Scientist: The target is the bacterial UPF0246 protein G3O08_03970, possibly just one domain of it. Its site spans helices, strands and loops, and mixes hydrophobic patches with acidic and basic side chains.

The target sequence is: MMILLSPAKTLDFESKSPMEEYSELLFPEKAEYLSGKLKKMSARKLKSMMDISEDLAQLNAKRYQDWSLPFNSKNAKQAVYAFQGDVYLGMEAENFSKTVMNYAQDHLRILSGLYGVLRPLDLMQPYRLEMGTKWVITPKTTSLYKYWKKALTTEIKGAIAATDSKFLLNLASQEYAKAIDFKQIEIPVIAPEFKEERGDKFQMISFFAKKARGMMAAYIVKNKISELEDLKGFDSEGYTFNERLSDIGKDKWVFTRKST

The starting design, an 87-residue minibinder, is: GVTAEEFNADYDKLAANYDKMNPEQKQYLEWAKPLFQDIESGKLTPEEAERNMREAIESLYMMIIQSQLPGSPERKAAEEKLALLKQ

Backbone model:
Amino acid sequence: MMILLSPAKTLDFESKSPMEEYSELLFPEKAEYLSGKLKKMSARKLKSMMDISEDLAQLNAKRYQDWSLPFNSKNAKQAVYAFQGDVYLGMEAENFSKTVMNYAQDHLRILSGLYGVLRPLDLMQPYRLEMGTKWVITPKTTSLYKYWKKALTTEIKGAIAATDSKFLLNLASQEYAKAIDFKQIEIPVIAPEFKEERGDKFQMISFFAKKARGMMAAYIVKNKISELEDLKGFDSEGYTFNERLSDIGKDKWVFTRKST
Amino acid sequence: GVTAEEFNADYDKLAANYDKMNPEQKQYLEWAKPLFQDIESGKLTPEEAERNMREAIESLYMMIIQSQLPGSPERKAAEEKLALLKQ
Repeated sequence: MMILLSPAKTLDFESKSPMEEYSELLFPEKAEYLSGKLKKMSARKLKSMMDISEDLAQLNAKRYQDWSLPFNSKNAKQAVYAFQGDVYLGMEAENFSKTVMNYAQDHLRILSGLYGVLRPLDLMQPYRLEMGTKWVITPKTTSLYKYWKKALTTEIKGAIAATDSKFLLNLASQEYAKAIDFKQIEIPVIAPEFKEERGDKFQMISFFAKKARGMMAAYIVKNKISELEDLKGFDSEGYTFNERLSDIGKDKWVFTRKST
Repeated sequence: GVTAEEFNADYDKLAANYDKMNPEQKQYLEWAKPLFQDIESGKLTPEEAERNMREAIESLYMMIIQSQLPGSPERKAAEEKLALLKQ
């Protein structure tokens, strides 16, 4: 089963990677093109375009000044260990065995505004560029969605074919998933929902839902889940498949847990 | 580990800036308020209290990390407190 993940805004380039192995970017020239344009922007322009603090704008202006190919273990870090967000807190990829990580390398794809799509072990440098950033890149390329859609859709179809995946599991946010043309994906696309039960109500709480997406990605790669029925075995941190809220015939998969 | 006094001090400091938080941070803090009351009052079993405190510590210190620049003293302290959960 092929899995889509969102990136994280928070990055960790301070700690050492637990893995020596790495792979190279899938789209180095497309990333270099975007980085080159961002490098020419002032911190003030980055601040307004990305709607970030002055300090984050200064940080990211420096990041783009320093951004350069080629990547190696001294100037870059594997994507799965560099992202420090709620999804990655849930996945705990630092605890993956080499066998599990090799499976993850084939079955996980991390979406990114700068890099397009990353495999877990693809080297990356620090950045800030959300896929939904309001940026007219050229008169004919008016968004990152237009910039990436064809390349990413082709890459994901290739990954599906190379792994003989029967399902695409969309664990990415809508902001990132929109970079893929799902109409061209010829296998079922499933986007599981994760809700907190408190009293008689079910509510999506963003922090918990993001962490659960990471935990589900880990569940799948650790157990090499290939059949949709086996998703019902996901029980991390009290989640269970909720038959009442689900409609498998319409590809609606809902997991819930009791909130305390 | 993280003590209740440490947690409450860090929670109060984060919550003092509630109006500057993003919608996701606000959502969590509003959701978590009754949980902390139940922990303090003893309405939860010891096992429920431990599980809920672990999640609360993760959520709080992740929010602090996400609001801070790399290498800041506040971020480093929060990262250290998260690391205590994995011992």

Colleague: The structures here are models, so read every effect on binding as a prediction, not a measurement. Each candidate is compared with the parent, the best design up to that point.

Scientist: What happens with E24V+Q66K, in the binder's second and third helices?

Colleague: It ranks far lower, so the parent stays. Binder E24 hydrogen-bonds to target S206 and forms a salt bridge with K210, while binder Q66 hydrogen-bonds to target D86. The candidate cannot be placed reliably on the target, so its contacts are unknown. Valine cannot make glutamate's polar interactions, but either swap could be responsible.

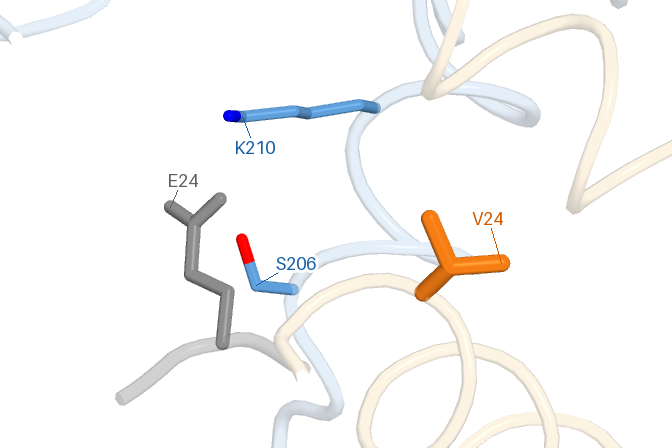
E24V is overlaid on the parent's pose, with the old side chain in gray, the new one in orange, and target S206 and K210 in blue. The close-ups each come from a single predicted structure, whose polar contacts are dashed; some don't hold up in repeat predictions, and the text doesn't count them.

Scientist: How about E55D+Q68E, in the third helix and the loop after it?

Colleague: This candidate ranks higher and becomes the parent. Binder D55 keeps the salt bridge to target R257, still lies near the like-charged E237, and now rests against F208. Binder Y28 leaves that ring, and binder D38 meets target T260. Position 68 makes no lasting target contact before or after, so the shorter acid at 55 is the likelier contributor, though neither swap is tested alone.

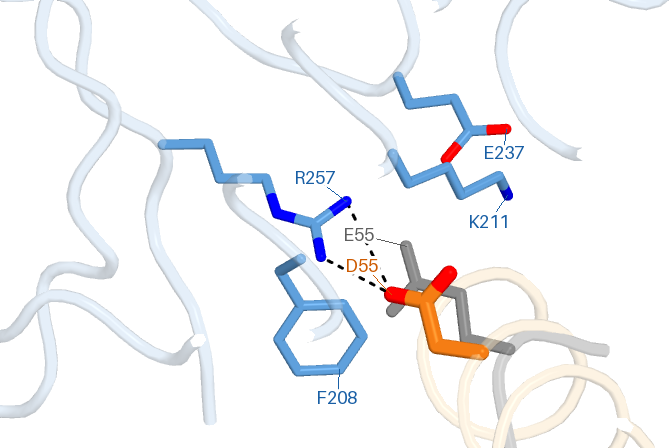
E55D is shown with target F208, K211, E237 and R257.

Scientist: What does Q66E do by itself?

Colleague: It underperforms in silico and is dropped. Glutamine's hydrogen bond to target D86 gives way to two neighboring negative charges. Glutamate is nearly the same size but lacks the amide donor, so repulsion and the missing bond are plausible causes. Contacts around target F207 shift too, with binder Y28 and M63 replacing M62.

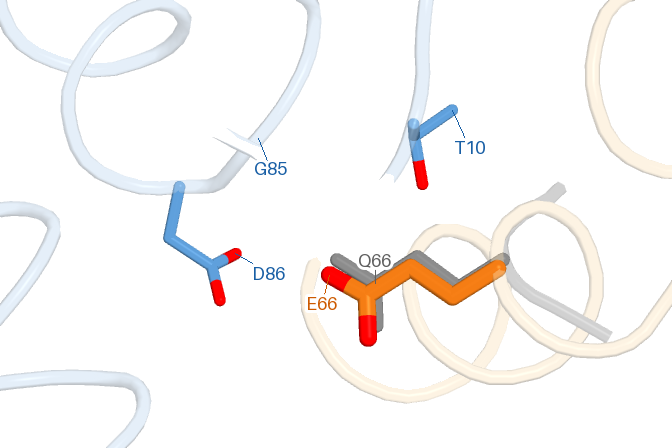
Q66E is shown with target T10, G85 and D86.

Scientist: And L69D, in the loop after the third helix?

Colleague: The calculation strongly disfavors it. Binder L69 lies against target D55 and L56. Aspartate gains a hydrogen bond to target S53, but leaves L56 and brings its charge next to the target's D55. Binder P70 picks up target L56, while binder R75 loses its hydrogen bonds to target L11 and Q84. An acid seems a poor match for a patch that is partly greasy and already negative. Leucine stays.

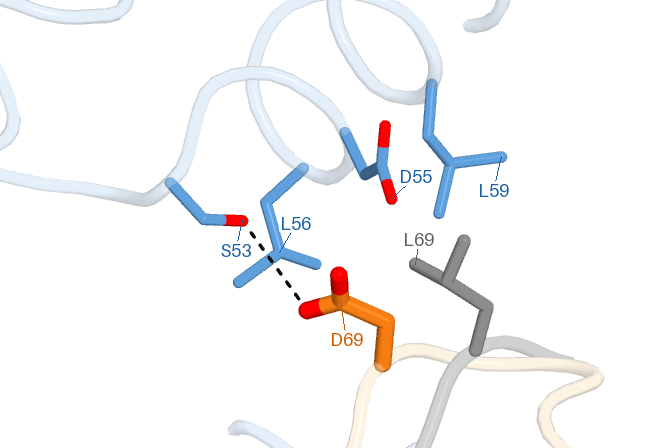
L69D is shown with target S53, D55, L56 and L59.

Scientist: How does M62Y, in the third helix, fare?

Colleague: It is predicted to destabilize the complex greatly, so the parent stands. Methionine nestles against target G85, L89 and F207, whereas tyrosine retains only L89. The salt bridge from binder K86 to target E94 also goes, as do the links from binder D38 to target T260 and binder R75 to target Q84. A rigid ring may not fit where a flexible chain does.

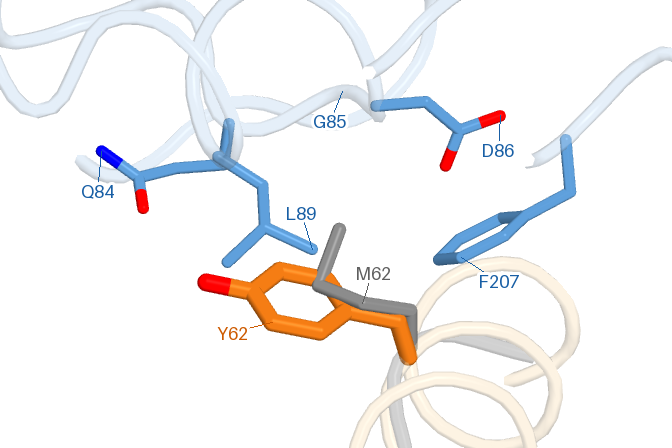
M62Y is shown with target Q84, G85, D86, L89 and F207.

Scientist: What about Q27E+P34I, both in the second helix?

Colleague: The pair outperforms the parent in silico and is carried forward. Binder E27 keeps the contact with target I205 and the hydrogen bond to the S206 backbone, but loses the one to M204. Position 34 only grazes target R198 as proline, and R198 and T260 as isoleucine. New hydrogen bonds join binder W31 to target S259 and binder D38 to target T260, while those from binder E24 to target S206 and binder W31 to target R198 disappear. Removing a proline may make the helix more regular, but the two swaps' effects aren't separated here.

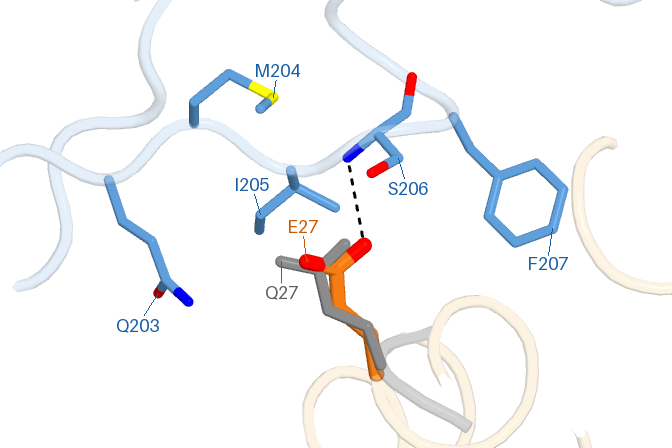
Q27E is shown with target Q203, M204, I205, S206 and F207.

Scientist: What does L69D do on this new parent?

Colleague: It ranks lower and is set aside. Leucine's packing against target D55 and L56 vanishes, leaving an aspartate near the target's acidic D55. The penalty is smaller than before, but the same direction on two parents supports a local chemical mismatch.

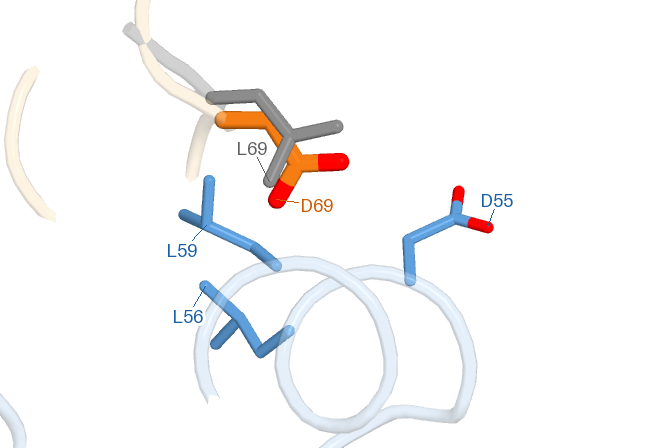
L69D is shown with target D55, L56 and L59.

Scientist: And R51W+M62Q, both in the third helix?

Colleague: That candidate underperforms in silico by a wide margin and isn't kept. Binder R51 hydrogen-bonds to the backbone of target K258, a residue that tryptophan merely brushes. At 62, glutamine keeps target L89 but loses G85, as tyrosine does, and binder R75 again loses its bond to target Q84. This fits a preference for methionine, although the swap at 51 may account for some or all of the drop.

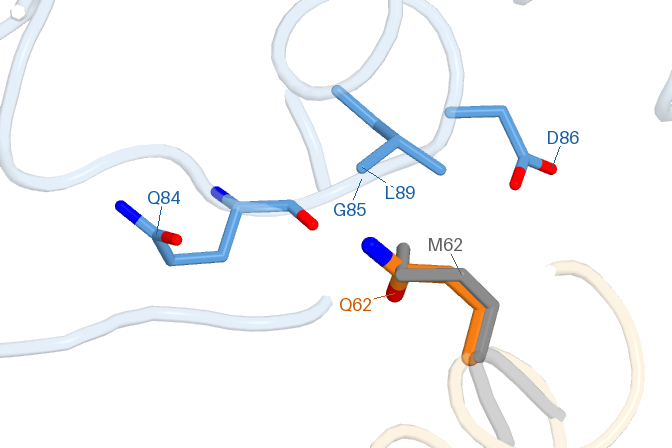
M62Q is shown with target Q84, G85, D86 and L89.

Scientist: What comes of N52H+L69D, pairing a third-helix swap with the loop swap?

Colleague: It is heavily disfavored by the calculation, and the parent remains. Binder N52 hydrogen-bonds to the backbone of target T260. Histidine bonds to the K258 backbone instead and leans on S259, while binder W31 and D38 lose their contacts with target T260. Binder D69 again trades packing for a nearby like charge. Since L69D alone costs less on this parent, histidine probably adds to the penalty.

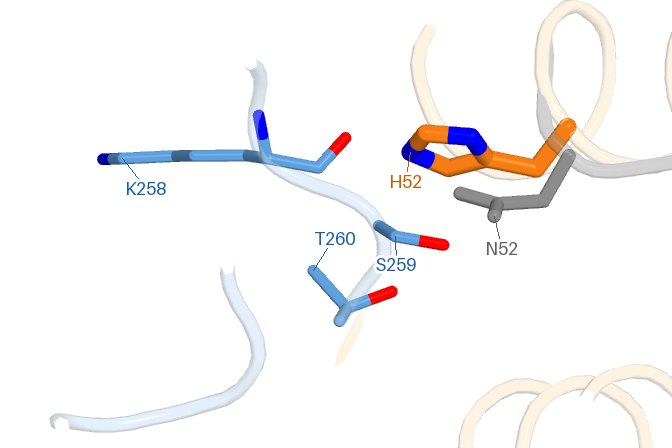
N52H is shown with target K258, S259 and T260.

Scientist: Back in the second helix, what does E27M do?

Colleague: It ranks about level with the parent, so E27 stays. Methionine still lies against target I205 but gives up the hydrogen bond to the S206 backbone. That suggests neither this bond nor the negative charge is essential, and that packing may be enough here.

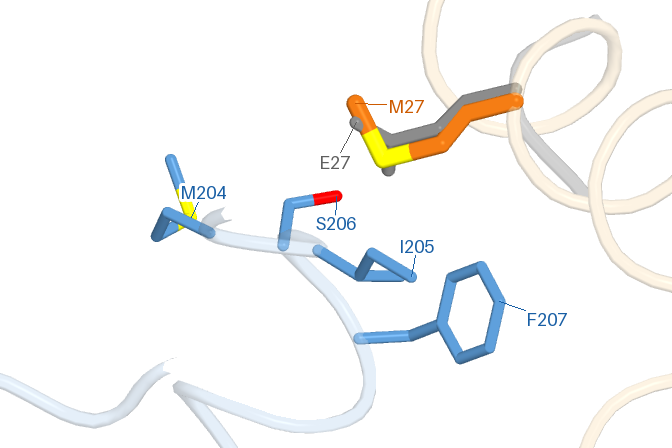
E27M is shown with target M204, I205, S206 and F207.

Scientist: How does E24D+N52H compare?

Colleague: It is predicted to destabilize the complex and is not adopted. Binder D24 preserves the salt bridge to target K210 and adds a hydrogen bond to S206, so its contacts show no obvious defect. Binder H52 rests on target S259 and T260 without asparagine's backbone bond, and binder W31 and D38 again lose their links to T260. That recurring disturbance points toward histidine, without proving it responsible.

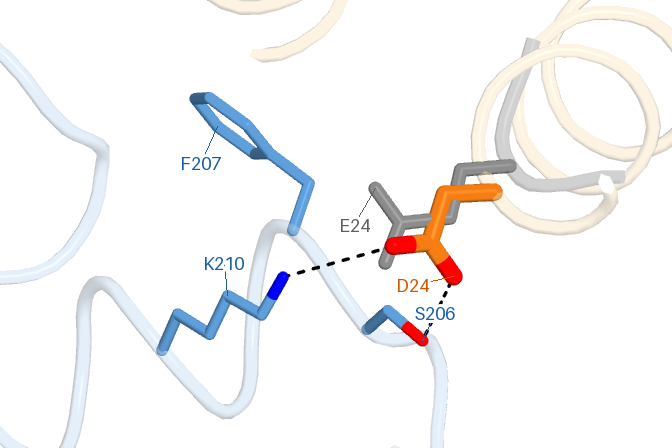
E24D is shown with target S206, F207 and K210.

Scientist: What about S59T+L69F, in the third helix and the following loop?

Colleague: The calculation has no real preference, so the parent is unchanged. Binder S59 only skims target F207 and F208, while threonine, with its extra methyl group, settles against F207. Phenylalanine at 69 keeps target D55 and reaches L59 instead of L56. Another hydrophobic residue appears tolerable there, though the swaps could be offsetting each other.

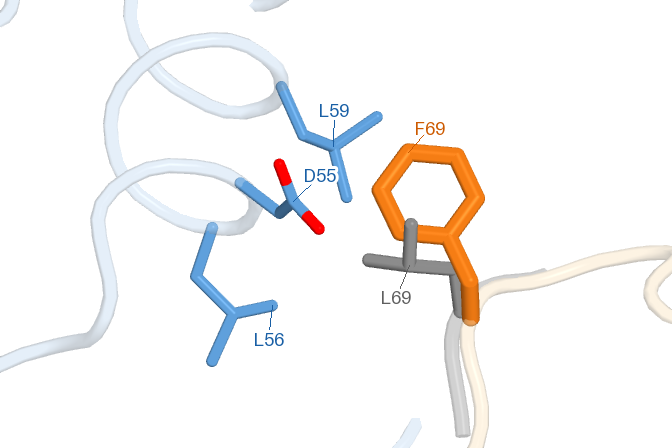
L69F is shown with target D55, L56 and L59.

Scientist: And E24D+L69N?

Colleague: This one ranks lower and is discarded. Binder D24 retains the salt bridge to target K210, hydrogen-bonds to S206 and touches F207. Binder N69 makes only glancing contact with target D55 and L56. Asparagine is neutral, so lost packing may matter even without repulsion. However, E24D is never tested alone and could share the blame.

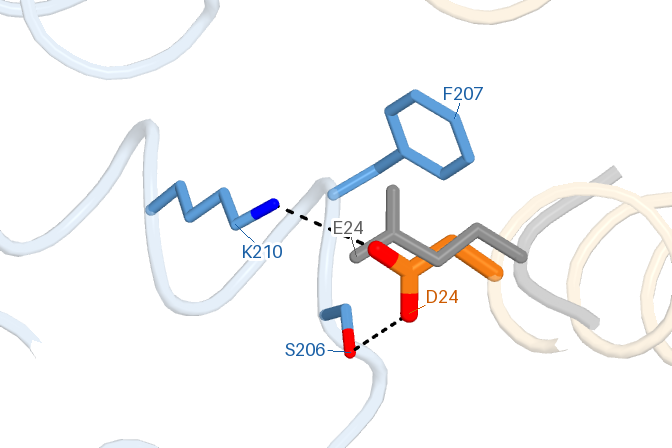
E24D is shown beside target S206, F207 and K210.

Scientist: What happens with I65H, in the third helix?

Colleague: It is predicted to stabilize the complex and becomes the parent. Isoleucine scarcely reaches target T10 and Q84, whereas histidine sits against Q84, where a flat, polar ring may suit the amide better. Farther away, binder E24 trades packing for a hydrogen bond at target S206, and binder E27 gains packing with target S206 and F207. Binder W31 loses target T260, and binder R75 loses its bond to target Q84, so that bond alone is unlikely to explain the earlier drops.

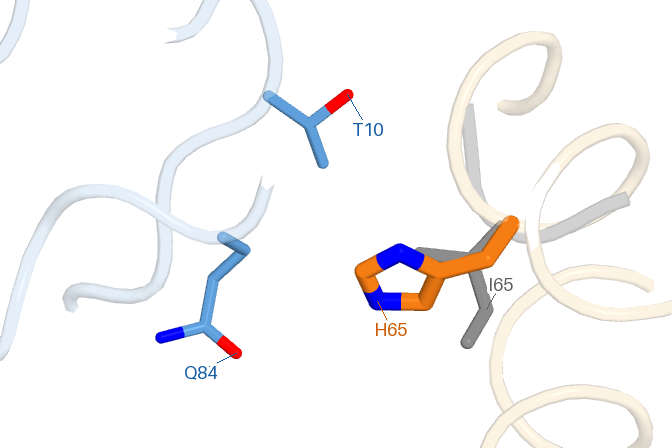
I65H is shown with target T10 and Q84.

Scientist: Which design is best overall?

Colleague: The one carrying Q27E+P34I+E55D+I65H+Q68E. It ranks far higher than the start, and its interface is predicted with confidence.

Its sequence is: GVTAEEFNADYDKLAANYDKMNPEQKEYLEWAKILFQDIESGKLTPEEAERNMRDAIESLYMMIHQSELPGSPERKAAEEKLALLKQ

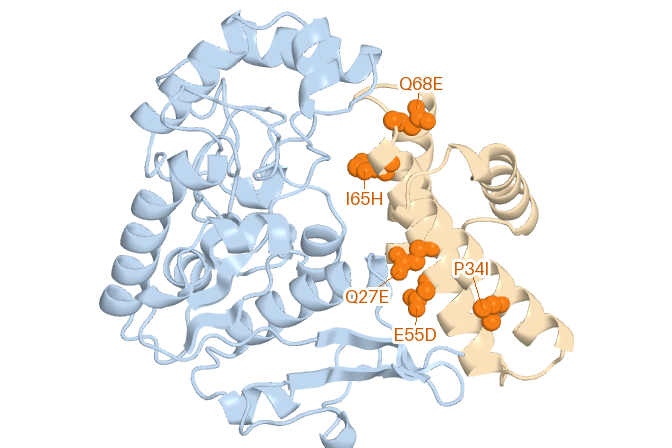
The final complex is shown with the target in pale blue, the binder in pale orange, and the side chains that differ from the start as orange spheres.

Scientist: So what does this target want from a binder?

Colleague: The predictions most clearly favor flexible, hydrophobic methionine at binder 62 against target G85 and L89, histidine at 65 against target Q84, and neutral glutamine over an acid at 66. At 69 they favor leucine against target D55 and L56, with phenylalanine apparently tolerated.

With less direct evidence, they favor acids at binder 24 and 55, facing target K210 and R257, and hydrogen bonds from binder R51 and N52 to the backbone of the target's K258 to T260 stretch. Binder 27 accepts glutamate or methionine against target I205, while I34 and E68 are supported only as parts of pairs. The modeled interface also rests on binder W31 against target R198, I205 and F208, and on salt bridges from binder E58 and K86 to target K211 and E94, though no swap probes these.

The predictions argue against acids facing the target's D55 or D86 from binder 69 or 66, and against tyrosine at 62. More tentatively, they disfavor glutamine at 62, asparagine at 69 and histidine at 52.